Mutating an antibody against a CBS domain-containing protein

The target is a CBS domain-containing protein from Nitrospirota: MVTVGQIMTRHIVQLDAGTSAIDAAKLMKAHKIGSVLVKRDDDIVGIVTEPDIVRKVVGTDRVPYFIPVEDIMSSPVVGIDEQRPITEAADLMEQHGTRHLAVFRRGRIVGILSVRDLLHPVSIDEF

The starting antibody Fv, numbered sequentially along its heavy (H:) and light (L:) chains: VH: QVQLVQSGAEVKKPGASVKVSCKAFGYNILYVQMHWVRQAPGQGLEWVGWIWIANGNTNYAQKFQGRVTMTRDTSISTAYMELSRLRSDDTAVYYCARDGQLHNAPNIWGQGTMVTVSS VL: DIQMTQSPSSVSASVGDRVTIACRASESISDDLNWYQQRPGKAPQLLIYAASNLHSGVPSRFSGSGSGTDFTLTINSLQPEDFATYYCQQDYDDFYTFGGGTKLEIK

Modelled complex:
């Protein structure tokens, strides 16, 4: 049984909800990641992806420096426990129309699972 | 930014039940525990239990097993605690308190609901 | 059941003093220990989680230390607004036990 935790992206970056879309894009570039989690205090309230920045920053009359990630994020976050099968993750993505899931371990965020992670061959021996 | 607003004070007789509500305002979060904690007048804090908002699973302190029921209605962002077979020593302020996803400590607290049990 | 014992039960101190409050668990709880402040008539507020991590917005004069069974909350340079009752609470198991509280009175 291949679990979500075995294939998820463990390198996560979290940004405060008031962080600008420009700063989020800079962090995505610096960390070589396509998505970031958005937080308010101890809560994960959304996910922002590179497409969100392109579509929602370019398509508005607002100056990008003043667009906070909370205005462009996907919310609410759909989550799954790291021990669940990847088939359940695929079903949840389809059910909710999302390409990303937050991954939890005992109620804490530990990673992000994307539809692209589901397409990779899974083998512990390959590491 | 999230606020928890609880229902108003209750006066009950011994043997009755009370149901306290806790409504969350602000953004909606399902992957959290809502805790209930009580405090008798002049006394310390006592944990009653938690409910996992996403699926309704509960865990109760042994002292309250069989007398407490925690539920939630995610469509209105509201959690409930019902305590039955009330006794005078159940007189307390009852708080709801919610954790987050980065650690397990409840960090958002309701204002409290005074429940008075007297004959 | 994991029991949490706080000491002292009350303490009187002056503004500017350093105060320490102890919390002892009946068995090892690793660093799964939280501290709360409760001002009279108000709900508790989280100060410290996981033994030593300051919650957002908590002044740096508050600090926590310890692991296993023995934990300490320290308040450096006590301020008038620090008059409150302090509780420790474990989240190592699913039963979230609180200590009995320490009432801090400012002279």
């Amino acid at each position: 049984m291949v679990t979500v935790g075995q294939i998820m992206t463990r390198h996560i970056v979290q940004l405060d909800a008031g962080t600008s879309a420009i700063d989020a894009a800079k962090l995505m570039k610096a960390h070589k990641i396509g998505s970031v989690l958005v937080k308010r205090d101890d809560d994960i309230v959304g996910i922002v992806t590179e497409p969100d920045i392109v579509r929602k920053v370019v398509g508005t009359d607002r100056v990008p420096y003043f667009i906070p990630v909370e205005d462009i994020m996907s919310s609410p976050v759909v989550g799954i426990d790291e021990q669940r099968p990847i088939t359940e993750a695929a079903d949840l993505m389809e059910q909710h129309g999302t390409r990303h899931l937050a991954v939890f371990r005992r109620g804490r965020i530990v990673g992000i699972l994307s539809v692209r992670d589901l397409l990779h061959p899974v083998s512990i021996d390959e590491f | 930014q999230v606020q928890l607003v609880q229902s108003g004070a209750e006066v009950k007789k011994p043997g009755a039940s009370v149901k306290v509500s806790c409504k969350a305002f602000g953004y909606n979060i399902l992957y959290v525990q809502m805790h209930w904690v009580r405090q008798a007048p002049g006394q310390g804090l006592e944990w009653v239990g938690w409910i996992w908002i996403a699926n309704g699973n509960t865990n109760y302190a042994q002292k309250f097993q069989g007398r407490v029921t925690m539920t939630r209605d995610t469509s209105i962002s509201t959690a409930y605690m019902e305590l039955s077979r009330l006794r005078s020593d159940d007189t307390a302020v009852y708080y709801c308190a919610r954790d987050g996803q980065l650690h397990n400590a409840p960090n958002i607290w309701g204002q409290g609901t005074m429940v008075t049990v007297s004959s | 059941d994991i029991q949490m014992t706080q000491s002292p039960s009350s303490v009187s101190a002056s503004v500017g003093d350093r105060v320490t409050i102890a919390c002892r668990a009946s068995e090892s709880i690793s660093d799964d220990l939280n501290w709360y402040q409760q001002r009279p008539g108000k709900a508790p507020q989280l100060l410290i989680y996981a033994a030593s991590n300051l919650h957002s917005g908590v002044p740096s004069r508050f600090s926590g230390s310890g692991s296993g069974t023995d934990f300490t909350l320290t308040i450096n340079s006590l301020q008038p607004e620090d008059f409150a009752t302090y509780y420790c609470q474990q989240d190592y198991d699913d039963f979230y036990t609180f200590g009995g509280g320490t009432k801090l009175e400012i002279k």

Every structure and binding effect here is a computed guess, presumably a reasonable one, and none has been measured.

What happens with H:Gln33 to Tyr and H:Gly100 to Ser? The glutamine, in CDR-H1, has no lasting target contact, while the glycine, in CDR-H3, grazes target Asp42, Asp43 and Gly107.

Prediction: The modelled interaction gets much stronger, and this design becomes the parent for further mutations. H:Tyr33 rests against target Arg106 and Gly107, and H:Ser100 against Asp42. H:Asn104 gains a hydrogen bond to the target's Arg106 backbone, though CDR-H3 loses backbone bonds to Asp42. Both larger side chains may fill empty space, but their contributions cannot be separated.

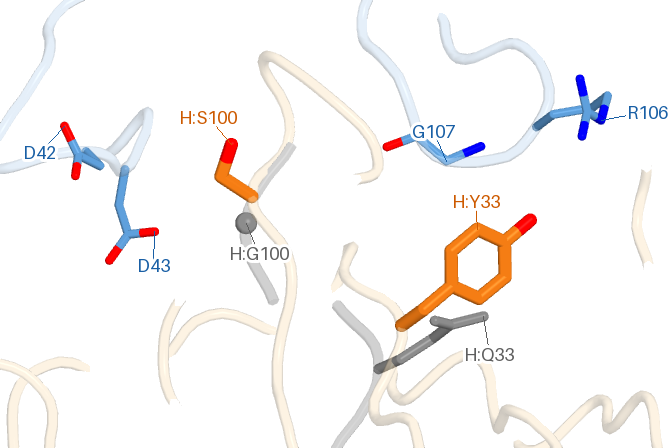
H:Gln33 to Tyr and H:Gly100 to Ser near target Asp42 and Arg106, with old side chains gray, new ones orange and target residues blue. These views use one predicted model apiece and draw its polar contacts as dashes; only those that persist from model to model count as bonds in the text.

How about H:Asn104 to Leu with L:Phe95 to Arg? The CDR-H3 asparagine bonds to the backbone of target Arg106; the CDR-L3 phenylalanine makes no consistent contact.

Prediction: The modelled interaction is much weaker. H:Leu104 touches target Gly107, and L:Arg95 finds no regular partner. Leucine's side chain cannot hydrogen-bond, which may matter, although either mutation could be responsible.

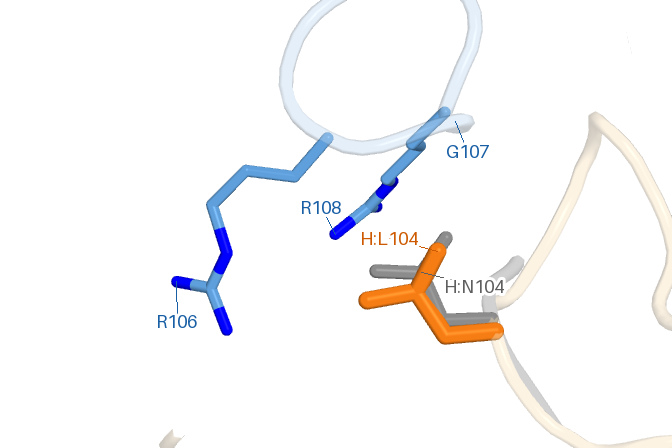
H:Asn104 to Leu beside target Arg106, Gly107 and Arg108.

What does H:Gln101 to Gly do? This CDR-H3 glutamine lies against target Ile44, Phe104 and Ile109, and hydrogen-bonds to the backbones of both isoleucines.

Prediction: It greatly weakens the modelled interaction, and the antibody cannot be placed reliably. Removing the side chain probably sacrifices packing and makes the loop floppier.

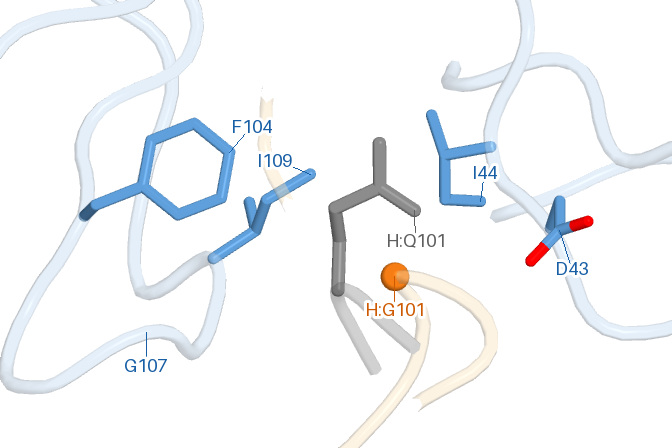
H:Gln101 to Gly, overlaid on the parent's pose, with target Ile44, Phe104 and Ile109.

What if H:Met34 to Ile, H:Gln101 to Ser, H:His103 to Arg and H:Asn107 to Val come together? The CDR-H1 methionine has no regular target contact. In CDR-H3, the glutamine sits among target Ile44, Phe104 and Ile109, the histidine grazes Arg108, and the asparagine grazes Asp42.

Prediction: The modelled interaction strengthens, making this the new parent. H:Ser101 hydrogen-bonds with target Asp42, Asp43, Ile44 and Ile109, largely through backbone atoms, and H:Arg103 forms a salt bridge with Asp42. H:Leu102 regains its backbone bond to Asp42, and H:Asn104 adds a bond to target Arg108. H:Ile34 and H:Val107 make no lasting contact. Closer backbone pairing and complementary charge plausibly help, though no mutation is isolated.

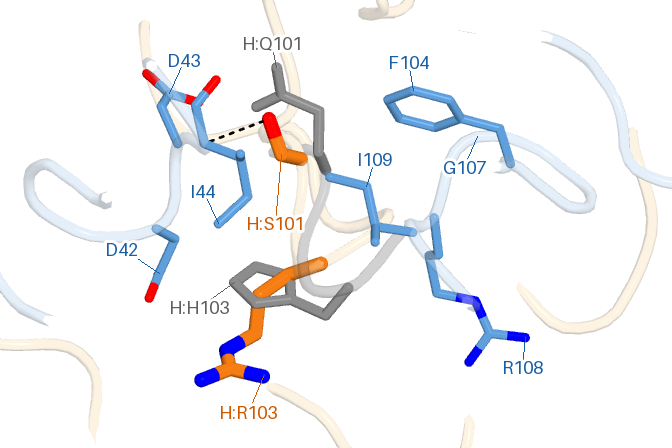
H:Gln101 to Ser and H:His103 to Arg with target Asp42, Asp43, Ile44 and Ile109.

What comes of H:Ile29 to Tyr, H:Tyr33 to Leu, H:Ser100 to Asn and H:Ser101 to Tyr? In CDR-H1, the isoleucine touches target Asp43 and the tyrosine touches Arg106 and Gly107. Both serines meet the target's Asp42 region.

Prediction: A far weaker modelled interaction results, with no dependable binding position. Tyrosine may crowd the backbone bonds around H:101, but the other mutations could contribute.

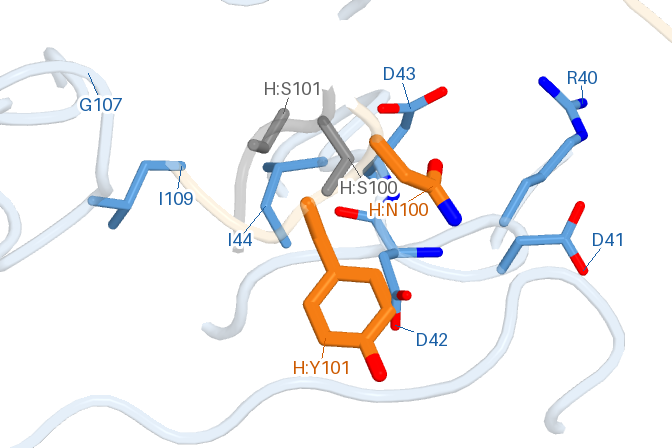
H:Ser100 to Asn and H:Ser101 to Tyr, overlaid on the parent's pose, with target Asp42, Asp43 and Ile44.

How does H:Asn104 to Leu fare alone? In this parent, the asparagine hydrogen-bonds to target Arg108 and the backbone of Arg106.

Prediction: The modelled interaction weakens sharply, and the antibody's placement becomes uncertain. Leucine is therefore costly without any light-chain change, perhaps because a small polar residue better suits this part of the loop.

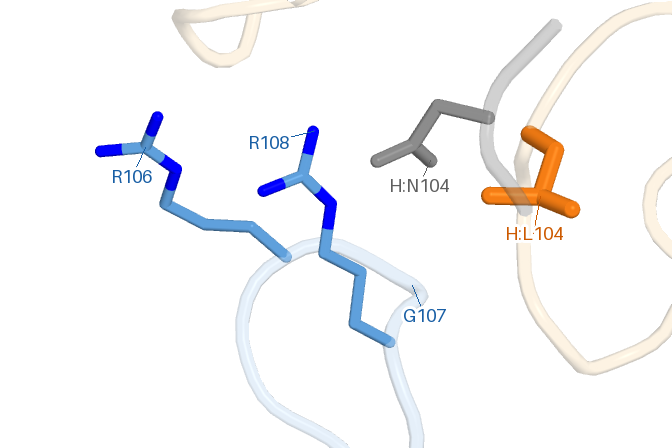
H:Asn104 to Leu near target Arg106 and Arg108.

What follows from H:Tyr33 to Gly, H:Ser100 to Asn, H:Ser101 to Arg and H:Leu102 to His? The tyrosine covers target Arg106 and Gly107, the serines adjoin Asp42, and the CDR-H3 leucine touches Gln14, Asp42 and Ile44.

Prediction: The modelled interaction gets much weaker, and no clear arrangement emerges. Lost aromatic packing and a crowded CDR-H3 are both possible causes.

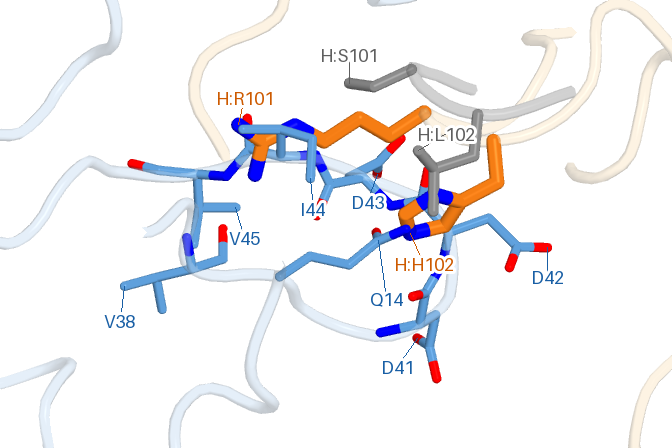
H:Ser101 to Arg and H:Leu102 to His, overlaid on the parent's pose, with target Gln14, Asp42 and Ile44.

What about L:Asp94 to Thr? This CDR-L3 aspartate forms a salt bridge with target Arg106.

Prediction: The modelled interaction is essentially unchanged, and the parent stays. Threonine only brushes Arg106, and H:Asn104 loses its bond to target Arg108. The salt bridge seems to add little, as often happens when water competes for the charges.

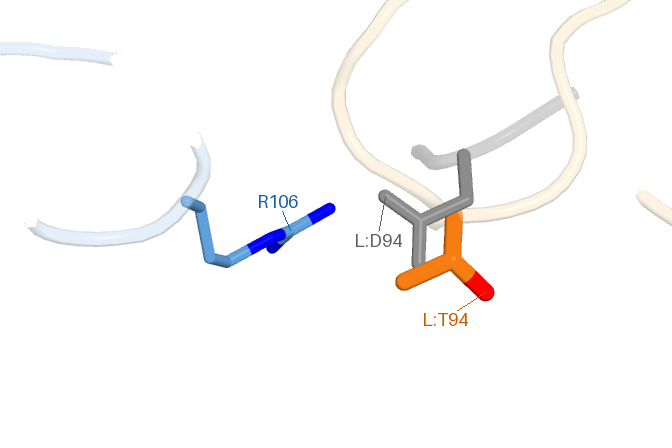
L:Asp94 to Thr beside target Arg106.

Where do H:Tyr27 to Leu, H:Arg98 to Lys, H:Ser101 to Trp and H:Asn104 to Glu lead? The CDR-H1 tyrosine lies against target Arg40, Asp43 and Val45, and the CDR-H3 arginine pairs with Asp43. The serine bonds to the target's backbone, and the asparagine to Arg106 and Arg108.

Prediction: They leave the modelled interaction far weaker, without a trustworthy structure. Several hydrogen-bonding side chains change at once, so the cause cannot be pinned down.

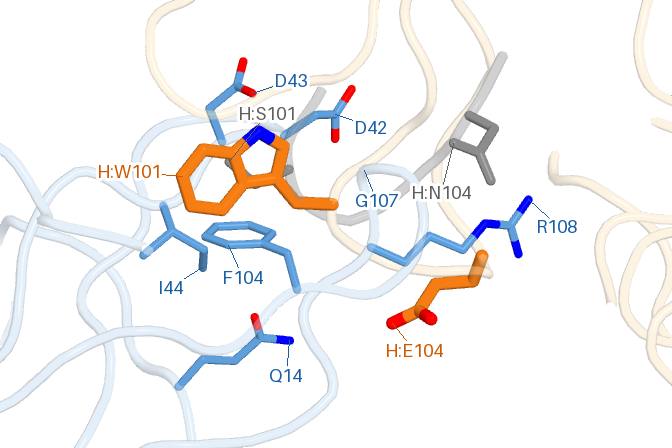
H:Ser101 to Trp and H:Asn104 to Glu with target Asp42, Ile44 and Arg108.

What is the effect of H:Tyr31 to Gly with H:Arg98 to Tyr? This CDR-H1 tyrosine rests on target Val78, Gly79 and Phe104 and bonds to the Gly79 backbone. The arginine makes a salt bridge with target Asp43.

Prediction: Much weaker is the verdict on the modelled interaction, and its geometry is unresolved. Losing the ring, the charge pair or both could explain it.

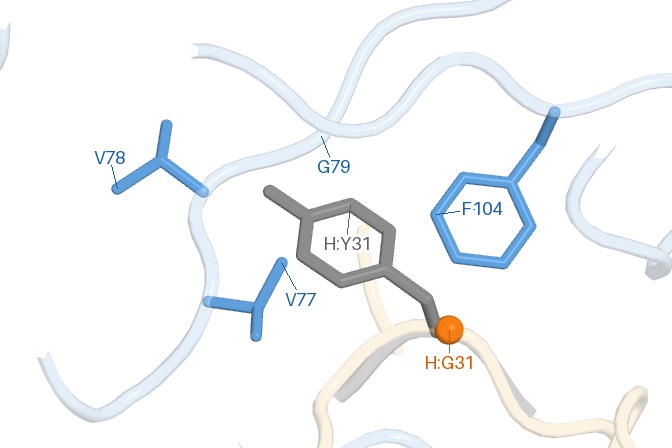
H:Tyr31 to Gly, overlaid on the parent's pose, with target Val78, Gly79 and Phe104.

How does the parent respond to H:Ser101 to Glu? The serine nestles against target Asp43 and Ile44, pairing its backbone with Asp42 and Ile109.

Prediction: The modelled interaction becomes much weaker, with no convincing placement. Since similarly sized glutamine fits in earlier parents, the likely problem is negative charge beside the target's aspartates.

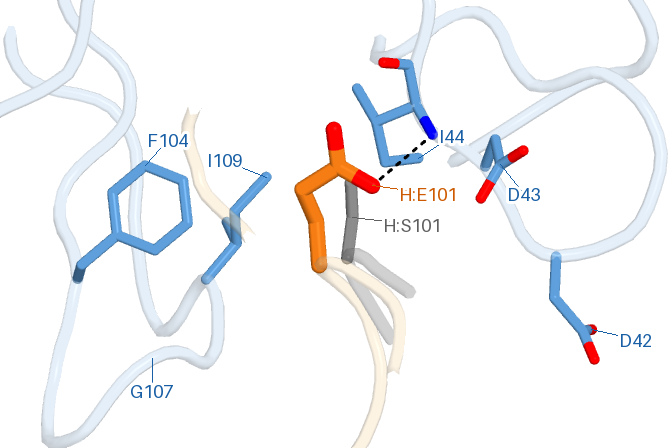
H:Ser101 to Glu among target Asp42, Asp43, Ile44 and Ile109.

What does H:Ser100 to Arg bring? The serine sits against target Asp42.

Prediction: The modelled interaction gets weaker, even though arginine touches target Asp41, Asp42 and Asp43 and forms salt bridges with Asp41 and Asp43. These contacts do not explain the result. Confining a long side chain and stripping away its water may cost more than the bridges return.

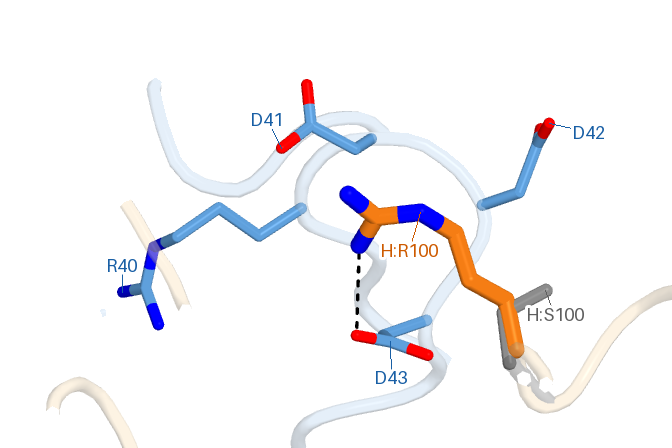
H:Ser100 to Arg beside target Asp41, Asp42 and Asp43.

And H:Asp99 to Thr? This CDR-H3 aspartate makes only glancing contact with target Asp43.

Prediction: The modelled interaction gets stronger, and this design takes over as parent. Threonine also just skims Asp43, while H:Asn104 loses its bonds to target Arg106 and Arg108, so direct contacts do not account for the gain. Removing a negative charge may ease repulsion from the target's acidic patch.

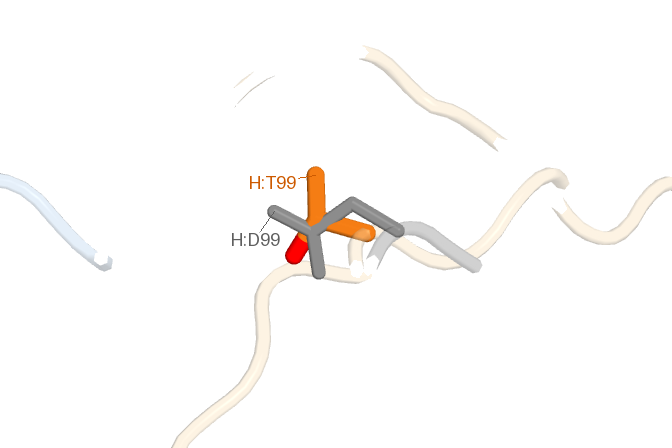
H:Asp99 to Thr, with no target residue close enough to draw.

What happens with H:Tyr33 to Phe, H:Ser101 to His, H:Asn104 to Phe and L:Phe95 to Thr? The tyrosine touches target Arg106 and Gly107, and the serine bonds to the target's backbone. The asparagine now only grazes Arg106 through Arg108, and the light-chain phenylalanine has no persistent contact.

Prediction: The modelled interaction weakens greatly. H:Phe33 keeps only target Arg106, H:His101 retains most backbone bonds, and H:Phe104 meets target Arg106 and Arg108. H:Leu102 loses its packing against target Gln14 and Ile44, and L:Tyr92 its bond to Arg106. The added bulk may displace neighboring residues.

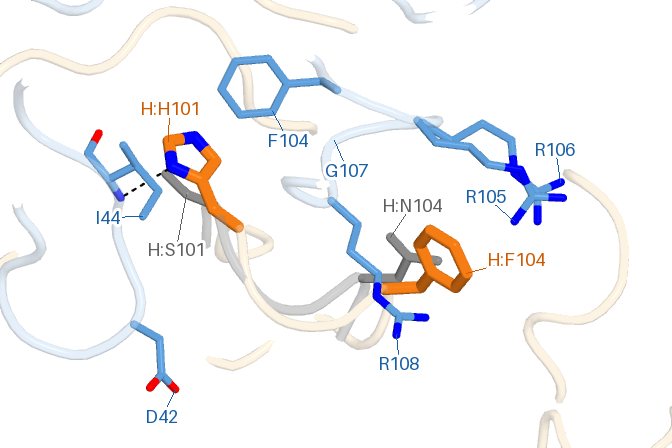
H:Ser101 to His and H:Asn104 to Phe with target Ile44, Arg106 and Arg108.

What does H:Asn104 to Gln change? The asparagine lies just within reach of target Arg106, Gly107 and Arg108.

Prediction: The modelled interaction is far weaker, and the antibody has no well-defined position. Such faint contacts cannot explain this. Glutamine keeps the amide, so asparagine's shorter reach or backbone preferences may be what supports the loop.

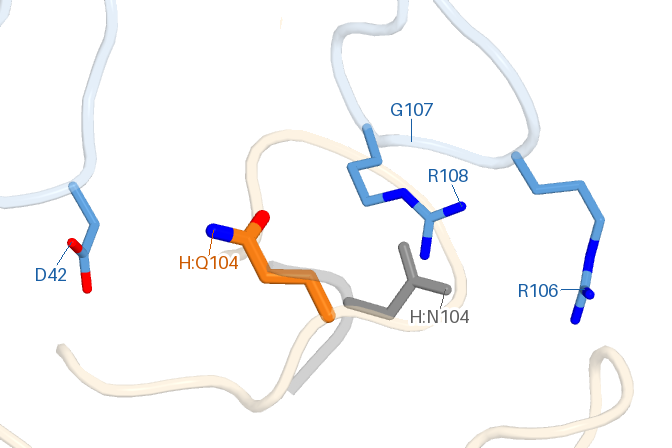
H:Asn104 to Gln, overlaid on the parent's pose, with target Arg106, Gly107 and Arg108.

How do H:Arg98 to Gln and H:Leu102 to Asn play out? The arginine pairs with target Asp43, while the leucine touches Gln14 and Ile44 and shares a backbone bond with Asp42.

Prediction: Together they make the modelled interaction much weaker, leaving the complex uncertain. The design gives up both a positive charge and a hydrophobic side chain, and either could matter.

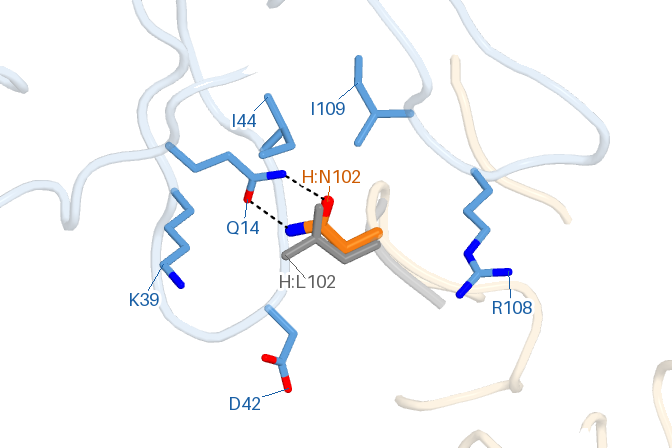
H:Leu102 to Asn near target Gln14, Asp42 and Ile44.

What about H:Arg98 to Ser by itself? The arginine's contact is its salt bridge with target Asp43.

Prediction: The modelled interaction gets far weaker, with no reliable fit. Serine is too short to stand in for arginine and carries no charge, suggesting that this bridge is an anchor.

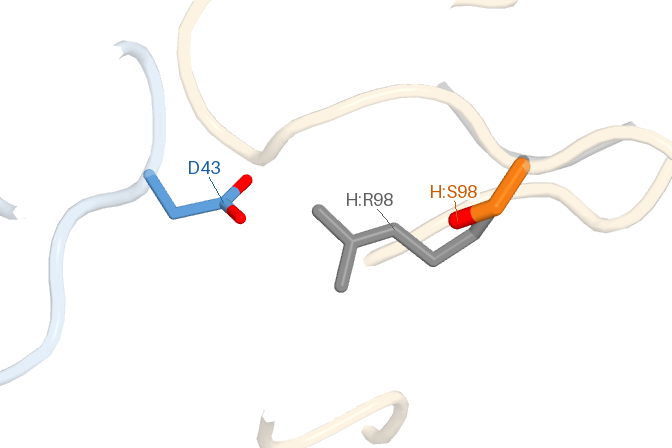
H:Arg98 to Ser, overlaid on the parent's pose, with target Asp43.

The best design overall carries H:Gln33 to Tyr, H:Met34 to Ile, H:Asp99 to Thr, H:Gly100 to Ser, H:Gln101 to Ser, H:His103 to Arg and H:Asn107 to Val. Its modelled interaction is much stronger than the starting antibody's, and its interface is predicted with confidence.

Its sequence: VH: QVQLVQSGAEVKKPGASVKVSCKAFGYNILYVYIHWVRQAPGQGLEWVGWIWIANGNTNYAQKFQGRVTMTRDTSISTAYMELSRLRSDDTAVYYCARTSSLRNAPVIWGQGTMVTVSS VL: DIQMTQSPSSVSASVGDRVTIACRASESISDDLNWYQQRPGKAPQLLIYAASNLHSGVPSRFSGSGSGTDFTLTINSLQPEDFATYYCQQDYDDFYTFGGGTKLEIK

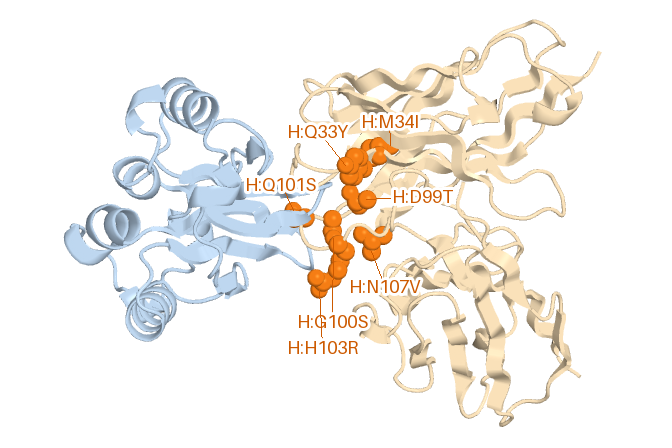
The final complex, with the target pale blue, the antibody pale orange and side chains that differ from the start as orange spheres.

The predictions favor a binder that lays its CDR-H3 backbone against target Asp42 through Ile44 and Ile109, with small polar serines at H:100 and H:101 and hydrophobic leucine at H:102. They favor arginine at H:98 facing target Asp43 and neutral threonine at H:99, and the best design also pairs H:Arg103 with Asp42. Around this core, H:Tyr27, H:Tyr31 and H:Tyr33 supply aromatic packing near target Arg40, Gly79 and Arg106 respectively, though none is tested alone. CDR-L3 holds target Arg106 through backbone bonds, and its salt bridge appears dispensable.

The predictions disfavor glycine or glutamate at H:101, and every combination with an aromatic residue or arginine there fares poorly. They also argue for keeping asparagine at H:104 despite its faint contacts. Positive charge has to be placed carefully, since arginine at H:100 weakens the modelled interaction even while making salt bridges.